# Fitting a nanobody to a CheY-like receiver domain

A lysine, long and positively charged, stood on a helix among small alanines and greasy side chains. This patch belonged to the target, a bacterial response regulator receiver domain protein (CheY-like), and the binder facing it was a nanobody of 120 residues. All structures and binding outcomes here were predicted by computation, and none was measured in an experiment.

Target sequence: MRRKTMNILVIEDDEDKSKKIEEFISLEFPAANVQLAKSLNSGLKALIAGSEVLDIVLVDMSMPTYDISQQEPSGGAPESFAGRELLAQMRLRSINVPTIVVTMFDSFGETPKRVSLEQLIADLKSRYSPPFKGFVYYNSAQEGWRSALKQLIAESNALARK

Starting nanobody: QVQLQESGGGLVQPGGSLRLSCAASGSIAGDNVMGWYRQTPGNQRELVATILDDGFAFYADSLKGRFTISRENAENTVYLQMNSLKPEDTAIYYCKYLLVDDNFDLYDYWGQGTQVTVSS

The two are predicted to dock like this:
């Protein structure tokens, strides 16, 4: 019945980025139910718990394996490709929730990293679609990526209207 | 090695309420998700609700508002409060415990089920 209310999982450990993503969602999709996870492990757990009702997953490419806590003060070894591992786990389990990678690749604007990024995007698209839906470059100094994210979320939600 | 014990099922009139509970024991250390599923004869098990250890819950859209999932982490027990019960809620209700290990391997454990029957 409440098909306009979206359930969104955000998997992001950077406090400033996650806050700005949550602010964006509250402005553009004010009825959305947003769950935040700050590691690969907690994100996968939330994804599994909500896999039949989640509408969108927003995930960073790099995050710690575990939430930072007294038991895991470092969060474990960082996962450089934690977003790809999440997509792989989703694929393995046939979880087809549309997943958008939101990353700060503006810090990779140099040519060697740009080539690596293009190869990564092609790999994600070829191997993990679904659930891979798209890629958004996040830049905290600019707001242009908000329109890209809004468009991808709207495209992903269009199936629920039909 | 996880054992699940459901309780709280039974016969109830339409409009009534039931509270299901499920206690997990055994090798239960670690990250987990608990939940409730239900099944009618000839159909696949369907989601009712799941709940994370921090209390965040997910519900099947058709059941939201009538059913409430909760958990008590100290006793590794999950509850399902079912209100305004209808004959179509008649089913076997299964507790699910999902263990997530350090390698992201998932281990599903299911209870034996508890019958809920809603009839006048």
């Amino acid at each position: 019945m409440r098909r306009k209310t979206m359930n969104i999982l955000v998997i992001e450990d950077d406090e400033d980025k996650s806050k700005k993503i949550e602010e964006f969602i509250s402005l553009e999709f004010p009825a959305a139910n947003v769950q935040l996870a700050k590691s690969l492990n907690s994100g996968l757990k939330a994804l599994i718990a909500g896999s039949e009702v989640l509408d969108i997953v927003l995930v960073d490419m790099s995050m710690p394996t575990y939430d930072i806590s007294q038991q895991e003060p470092s969060g474990g070894a960082p996962e450089s490709f934690a977003g790809r591992e999440l997509l792989a786990q989703m694929r393995l389990r046939s979880i087809n929730v549309p997943t958008i990678v939101v990353t700060m690749f503006d810090s990779f604007g140099e040519t060697p990293k740009r080539v690596s990024l293009e190869q990564l995007i092609a790999d994600l698209k070829s191997r993990y679609s679904p659930p891979f839906k798209g890629f958004v470059y996040y830049n905290s100094a600019q707001e242009g990526w908000r329109s890209a994210l809004k468009q991808l979320i709207a495209e992903s939600n269009a199936l629920a209207r039909k | 090695q996880v054992q699940l014990q459901e309780s709280g099922g039974g016969l109830v009139q339409p409009g009534g309420s039931l509270r299901l509970s499920c206690a997990a024991s055994g090798s239960i250390a670690g990250d987990n998700v608990m939940g409730w599923y239900r099944q009618t004869p000839g159909n696949q098990r369907e989601l009712v609700a799941t709940i994370l250890d921090d209390g965040f819950a997910f519900y099947a859209d058709s059941l939201k508002g009538r059913f409430t999932i909760s958990r008590e982490n100290a006793e590794n027990t999950v509850y399902l409060q079912m209100n305004s019960l209808k004959p179509e809620d008649t089913a076997i209700y299964y507790c699910k415990y999902l263990l997530v290990d350090d390698n992201f391997d998932l281990y599903d454990y299911w209870g034996q089920g508890t019958q809920v029957t809603v009839s006048s």

Residues are numbered sequentially along each chain, not by an antibody scheme. At each step, a script made one or two swaps in the best design so far, called the incumbent.

## Step 1: Phe104→Met

Phe104, in the binder's CDR3 loop, lay against target Leu40, Asn41 and Leu44, and its backbone hydrogen-bonded to Arg93. With methionine there, the binder's predicted hold stayed about the same, and the starting design remained the incumbent.

Met104 lost Leu40 but kept the other contacts, while binder Asp61 reached target Lys4. A long, flexible side chain could apparently cover much of the same surface as the ring.

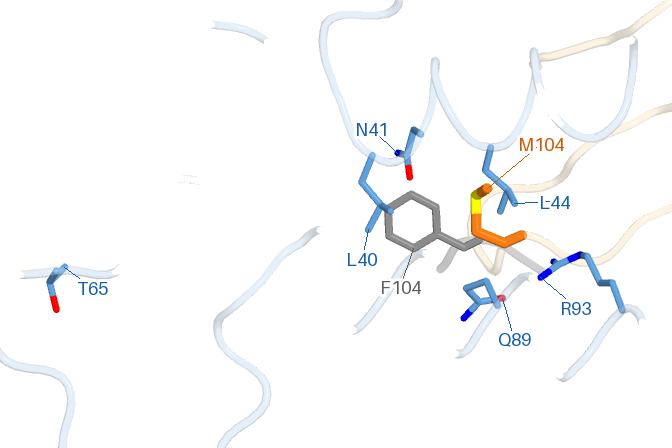
Phe104→Met near target Leu40, Asn41, Leu44 and Arg93, with the old side chain gray, the new one orange and target residues blue. Dashes in these pictures mark polar contacts in a single prediction; the text goes by what most predictions agree on, which may be fewer bonds.

## Step 2: Val33→Pro and Phe58→Thr

Binder Val33, in CDR1, touched target Lys45 and Ala49, while Phe58, in CDR2, covered Ala49, Gly50, Val53 and Leu54. With the incumbent as the baseline, the pair lowered predicted affinity and was dropped.

No reliable binding pose emerged. Proline could have strained the backbone, or threonine could have left a hydrophobic patch uncovered.

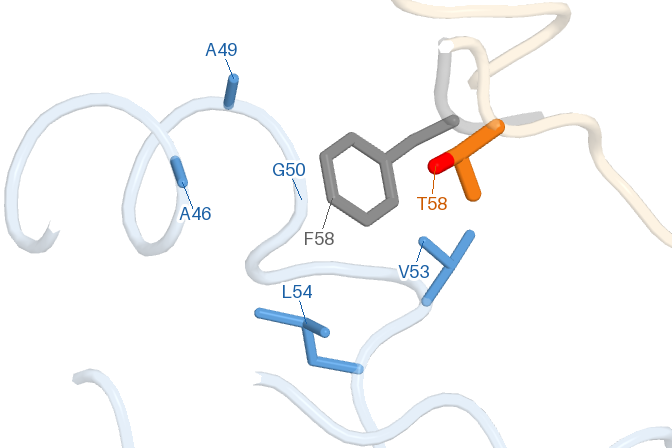
Phe58→Thr near target Ala49, Gly50, Val53 and Leu54.

## Step 3: Val33→Ile

This swap added one carbon to the binder valine resting on target Lys45 and Ala49. Relative to the incumbent, it greatly strengthened the predicted association, and the variant took over.

Ile33 kept both contacts and reached target Ile48, while binder Asp31 settled against Lys45. The extra carbon probably filled a hydrophobic gap along the helix.

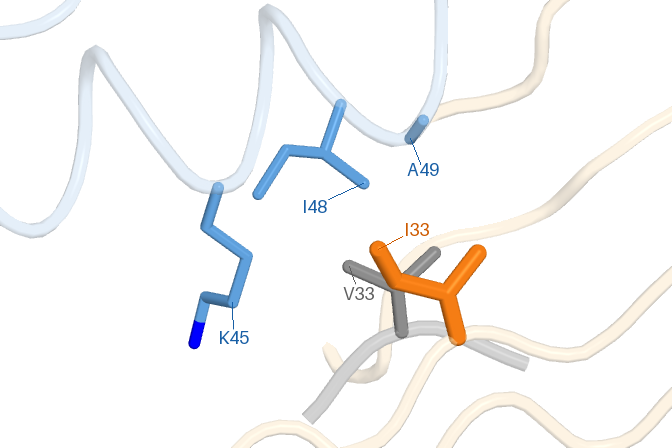
Val33→Ile beside target Lys45, Ile48 and Ala49.

## Step 4: Ile33→Val and Thr50→Ser

Binder Ile33 spanned target Lys45, Ile48 and Ala49, and Thr50, in CDR2, hydrogen-bonded to the Ala49 backbone. With both shortened, the binder ended up binding far worse in the prediction, and the variant was discarded.

It could not be placed with confidence. Since it differed from the starting design only by Ser50, the threonine's methyl group probably mattered, perhaps by orienting the hydroxyl.

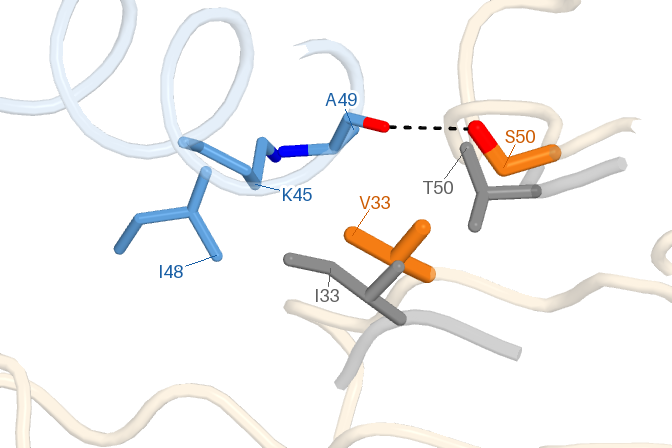
Ile33→Val and Thr50→Ser near target Lys45, Ile48 and Ala49.

## Step 5: Asp31→Gly

Asp31, in the binder's CDR1, leaned on target Lys45 and formed a salt bridge with it. With glycine present, the modelled hold was about unchanged, and the incumbent stayed.

Gly31 only grazed Lys45, and binder Ile33 lost Ile48. However, binder Val100 met Lys45 and Ile48, and Phe104 met Gln89. This packing may have compensated, or the salt bridge may have been worth little.

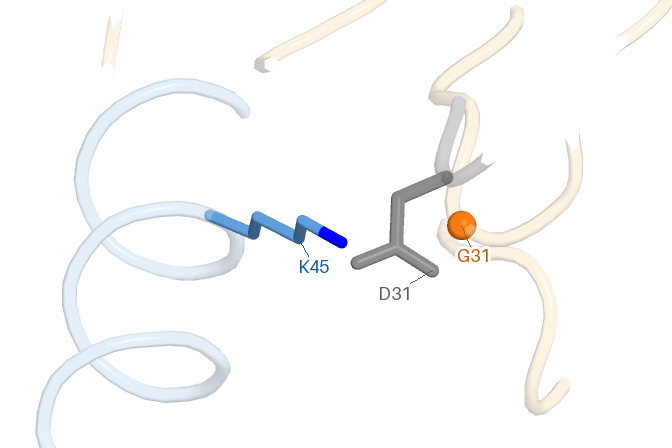
Asp31→Gly beside target Lys45, with the old binder laid onto the new pose.

## Step 6: Ile33→Asn

Asparagine replaced the binder isoleucine lying across target Lys45, Ile48 and Ala49. Against the incumbent, the swap sharply lowered predicted affinity and was rejected.

No dependable pose was found. Although similar in size to isoleucine, asparagine is polar, and its amide probably lacked hydrogen-bond partners on this largely hydrocarbon surface.

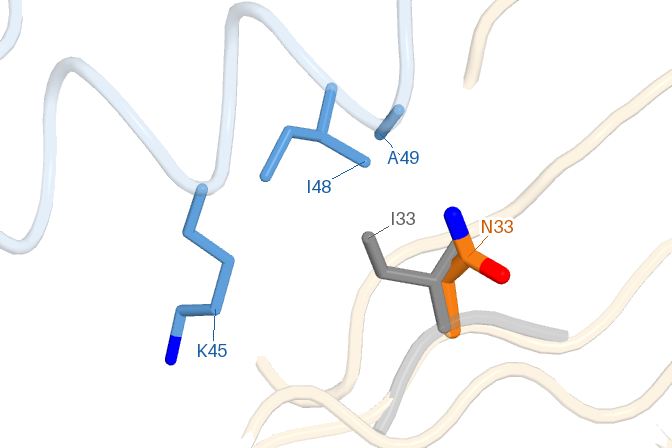
Ile33→Asn near target Lys45, Ile48 and Ala49, with the variant laid onto the earlier design's pose.

## Step 7: Phe56→Ile and Asp102→Arg

Binder Phe56, in CDR2, rested on Gln35 of a target strand, whereas Asp102, in CDR3, had no lasting contact. Relative to the incumbent, the pair strengthened the predicted association, and both swaps were carried forward.

Ile56 still met Gln35, and Arg102 found no steady partner. Binder Phe58 gained Gln35 and Ala46, while Ile33 lost Lys45. A smaller residue at 56 may have let Phe58 settle closer, but an effect of the charge reversal could not be excluded.

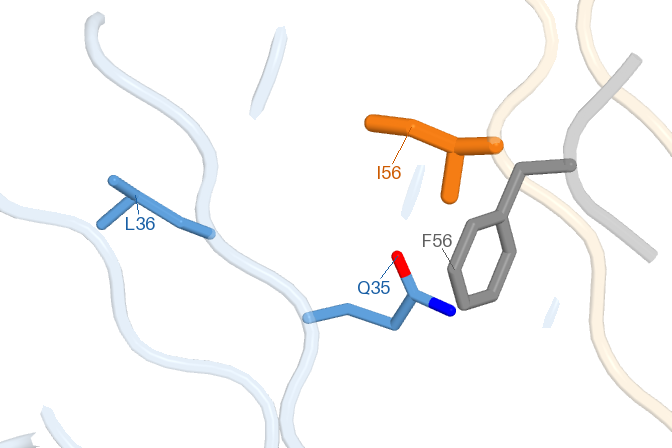
Phe56→Ile beside target Gln35 and Leu36.

## Step 8: Phe104→Ile

Binder Phe104 now contacted target Asn41, Leu44 and Lys45, with its backbone bonded to Arg93. As for isoleucine at this position, it left the binder predicted to bind worse and was not kept.

Ile104 merely brushed Arg93, losing both the packing and the hydrogen bond. Short and branched near the backbone, it probably lacked the ring's reach.

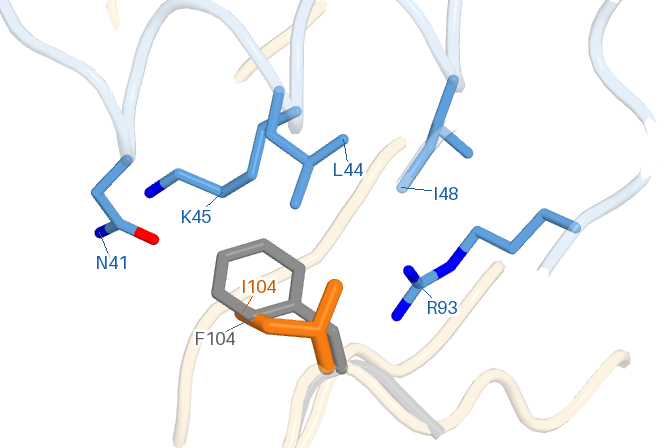
Phe104→Ile near target Asn41, Leu44, Lys45 and Arg93.

## Step 9: Asp31→Asn and Ala57→Ile

Binder Asp31 formed its salt bridge with target Lys45, and Ala57, in CDR2, scarcely touched Gln35. With both swaps present, the predicted hold loosened, so the incumbent stood.

Asn31 hydrogen-bonded to Lys45, and the Ile57 backbone to Gln35. Binder Ile33 regained Lys45 and Asp53 formed a salt bridge with it, but Phe58 lost Val53 and Phe104 lost Lys45. These mixed changes did not explain the decline or assign it to either swap.

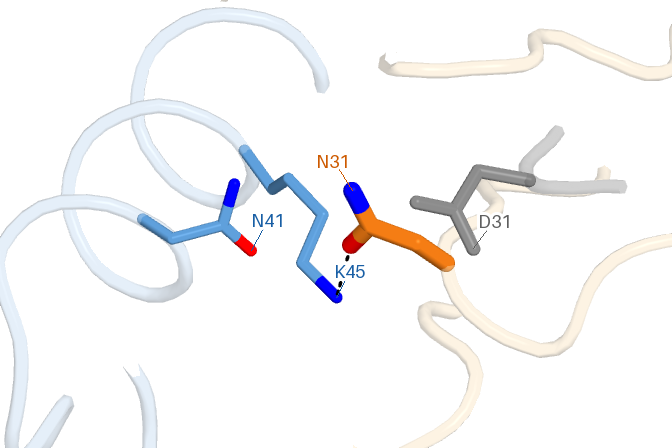
Asp31→Asn near target Asn41 and Lys45.

## Step 10: Phe58→His

Binder Phe58 spread over target Gln35, Ala46, Ala49, Gly50, Val53 and Leu54. With the incumbent as the baseline, histidine greatly lowered predicted affinity and was discarded.

The variant had no trustworthy pose. Histidine's ring is smaller and more polar, which probably suited this broad, mostly nonpolar patch poorly.

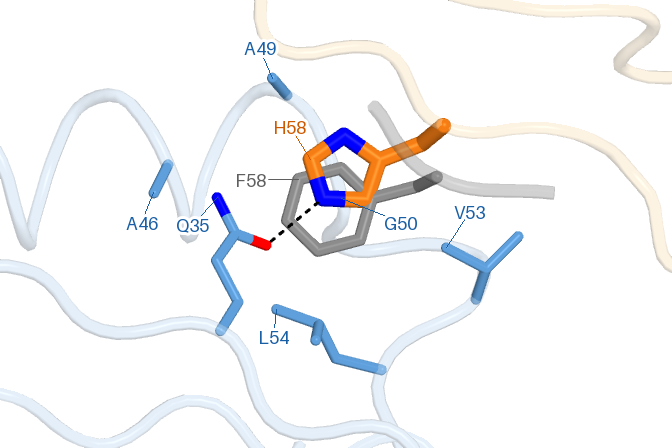
Phe58→His among target Gln35, Ala46, Ala49, Gly50, Val53 and Leu54.

## Step 11: Thr50→Ile and Phe104→Met

Binder Thr50 touched target Ala49 and bonded to its backbone, while Phe104 contacted Asn41, Leu44, Lys45 and Arg93. Relative to the incumbent, the pair greatly weakened the predicted association and was dropped.

The binder's position became uncertain. Methionine had been tolerated in step 1, so suspicion fell on Ile50, which lacked the hydrogen-bonding hydroxyl. That earlier test used a different background, however.

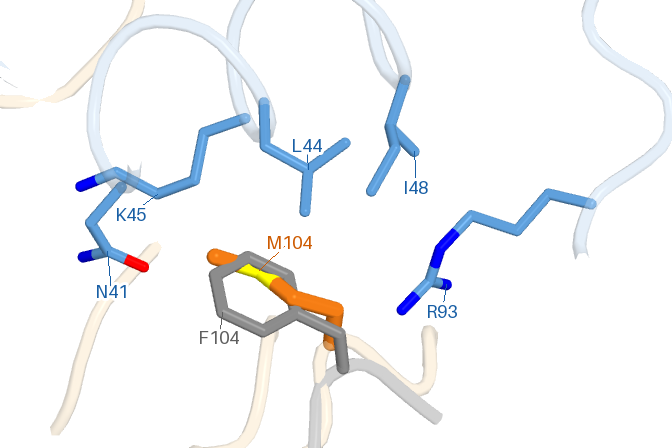
Phe104→Met near target Asn41, Leu44, Lys45 and Arg93.

## Step 12: Phe104→Leu

Leucine replaced the binder ring that lay against target Asn41, Leu44 and Lys45. The binder ended up binding worse in the prediction, and Phe104 was retained.

Leu104 kept Leu44 and the backbone bond to Arg93 but lost Asn41 and Lys45. Like isoleucine, it was probably too short and branched to lie as phenylalanine or methionine could.

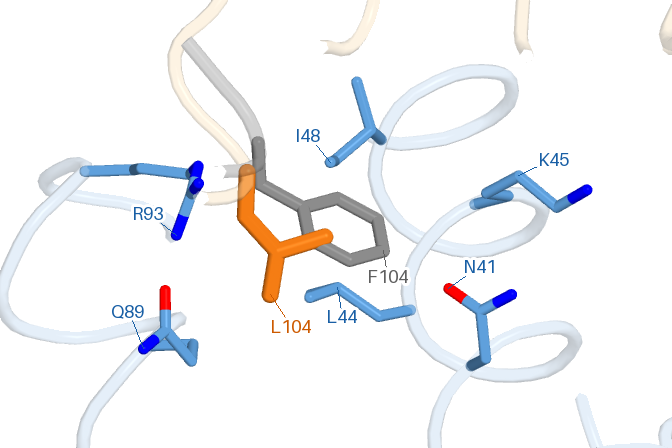
Phe104→Leu near target Asn41, Leu44, Lys45 and Arg93.

## Step 13: Thr50→Tyr and Phe58→Val

Binder Thr50 and Phe58 both touched target Ala49, the first bonding to its backbone and the second covering the surrounding patch. With both swaps present, the predicted hold loosened severely, and neither was kept.

No convincing pose remained. Tyrosine may have crowded the helix, and valine may have covered too little of the patch, but their effects could not be separated.

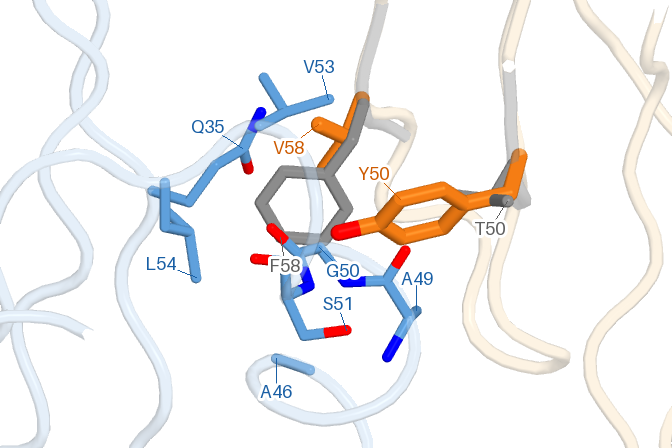
Phe58→Val and Thr50→Tyr near target Ala46, Ala49, Gly50 and Val53, with the variant laid onto the earlier design's pose.

## Step 14: Leu52→Thr and Val100→Leu

Binder Leu52, in CDR2, touched target Lys45, Ala46 and Ala49, while Val100, in CDR3, had no persistent contact. Against the incumbent, the pair raised predicted affinity, and the variant became the new incumbent.

Thr52 touched only Lys45, and Leu100 skimmed Lys45, Ile48 and Arg93. Binder Ile33 and Asp53 closed on Lys45 and Asp31 hydrogen-bonded to Asn41, while Phe104 lost Asn41 and Lys45. The loops may have settled better around the lysine, though neither swap could be credited alone.

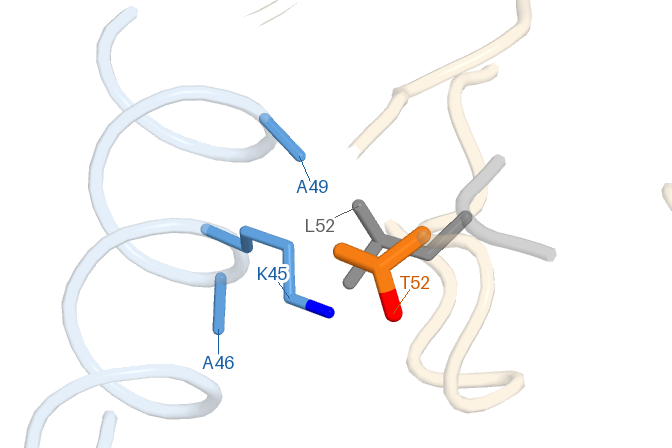
Leu52→Thr beside target Lys45, Ala46 and Ala49.

## Step 15: Asp31→Asn

Binder Asp31 now hydrogen-bonded to target Asn41 as well as pairing with Lys45. Relative to the incumbent, asparagine scarcely altered the predicted association and was not adopted.

Asn31 hydrogen-bonded to both residues. Elsewhere, binder Asp61 formed a salt bridge with Lys4, Leu100 met Leu44, and Phe104 met Leu40. As with glycine, the charge at 31 seemed dispensable, hinting that Ile57 had been the liability in step 9.

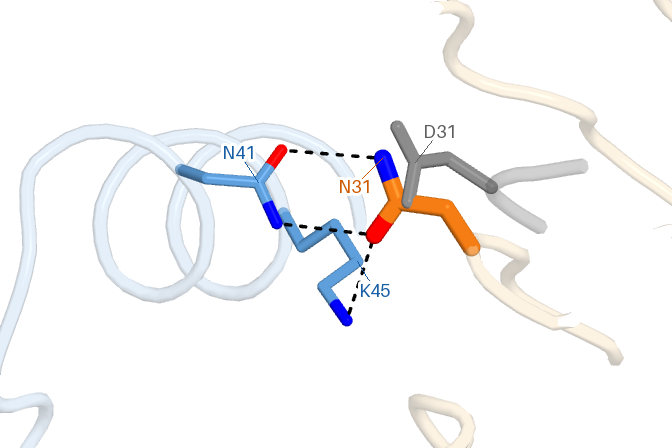
Asp31→Asn beside target Asn41 and Lys45.

## Step 16: Phe104→Tyr

Binder Phe104 rested on target Leu44 and Gln89, its backbone still bonded to Arg93. As for tyrosine, the binder was predicted to bind about as well as before, and the incumbent stayed.

Tyr104 kept Leu44 and Arg93, lost Gln89 and hydrogen-bonded to Asn41. The ring probably preserved the main packing, while the new bond brought no evident net gain.

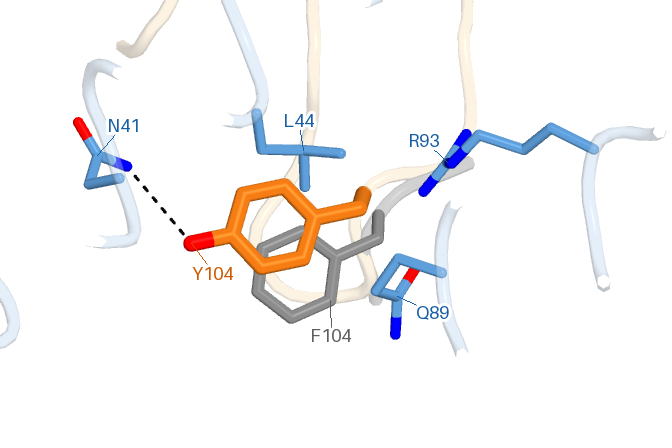
Phe104→Tyr near target Asn41, Leu44, Gln89 and Arg93.

## The final design

The best design came from step 14 and was predicted to bind far better than the start, with a confidently modelled interface. It carried Val33→Ile, Leu52→Thr, Phe56→Ile, Val100→Leu and Asp102→Arg.

Final nanobody: QVQLQESGGGLVQPGGSLRLSCAASGSIAGDNIMGWYRQTPGNQRELVATITDDGIAFYADSLKGRFTISRENAENTVYLQMNSLKPEDTAIYYCKYLLLDRNFDLYDYWGQGTQVTVSS

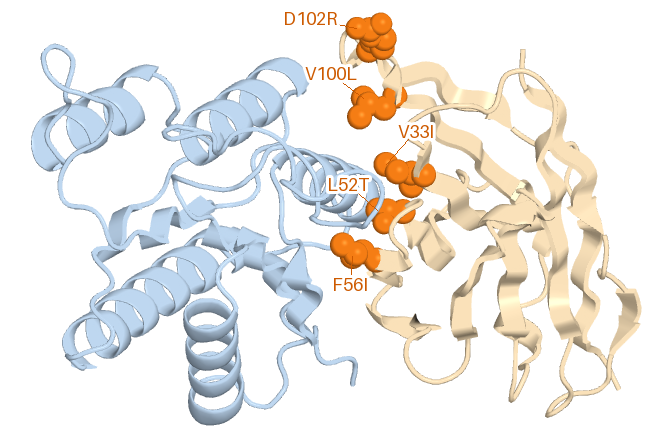
The final complex, with the target pale blue, the binder pale orange and side chains that differ from the start as orange spheres.

## What this target wants from a binder

The predictions favored close, mostly hydrophobic packing along the target helix bearing Lys45, Ile48 and Ala49. Binder position 33 did best with isoleucine, position 50 with threonine bonded to the Ala49 backbone, and position 58 with phenylalanine covering the patch around Gly50. Position 104, against target Leu44, accepted an aromatic ring or, in an early background, methionine.

Binder Asp31, Asp53 and Asp54 surrounded target Lys45 in the final model, although the charge at 31 appeared optional. Framework Tyr37 and Leu47 met target Glu52, and Asp61 met Lys4 and Thr5. Ile56 with Arg102, and Thr52 with Leu100, were favored only as pairs.

The predictions argued against asparagine at 33, histidine at 58, and leucine or isoleucine at 104. Every variant that replaced Thr50 or Phe58 also lost its reliable pose, though most carried a second swap, so the predictions favored leaving both in place.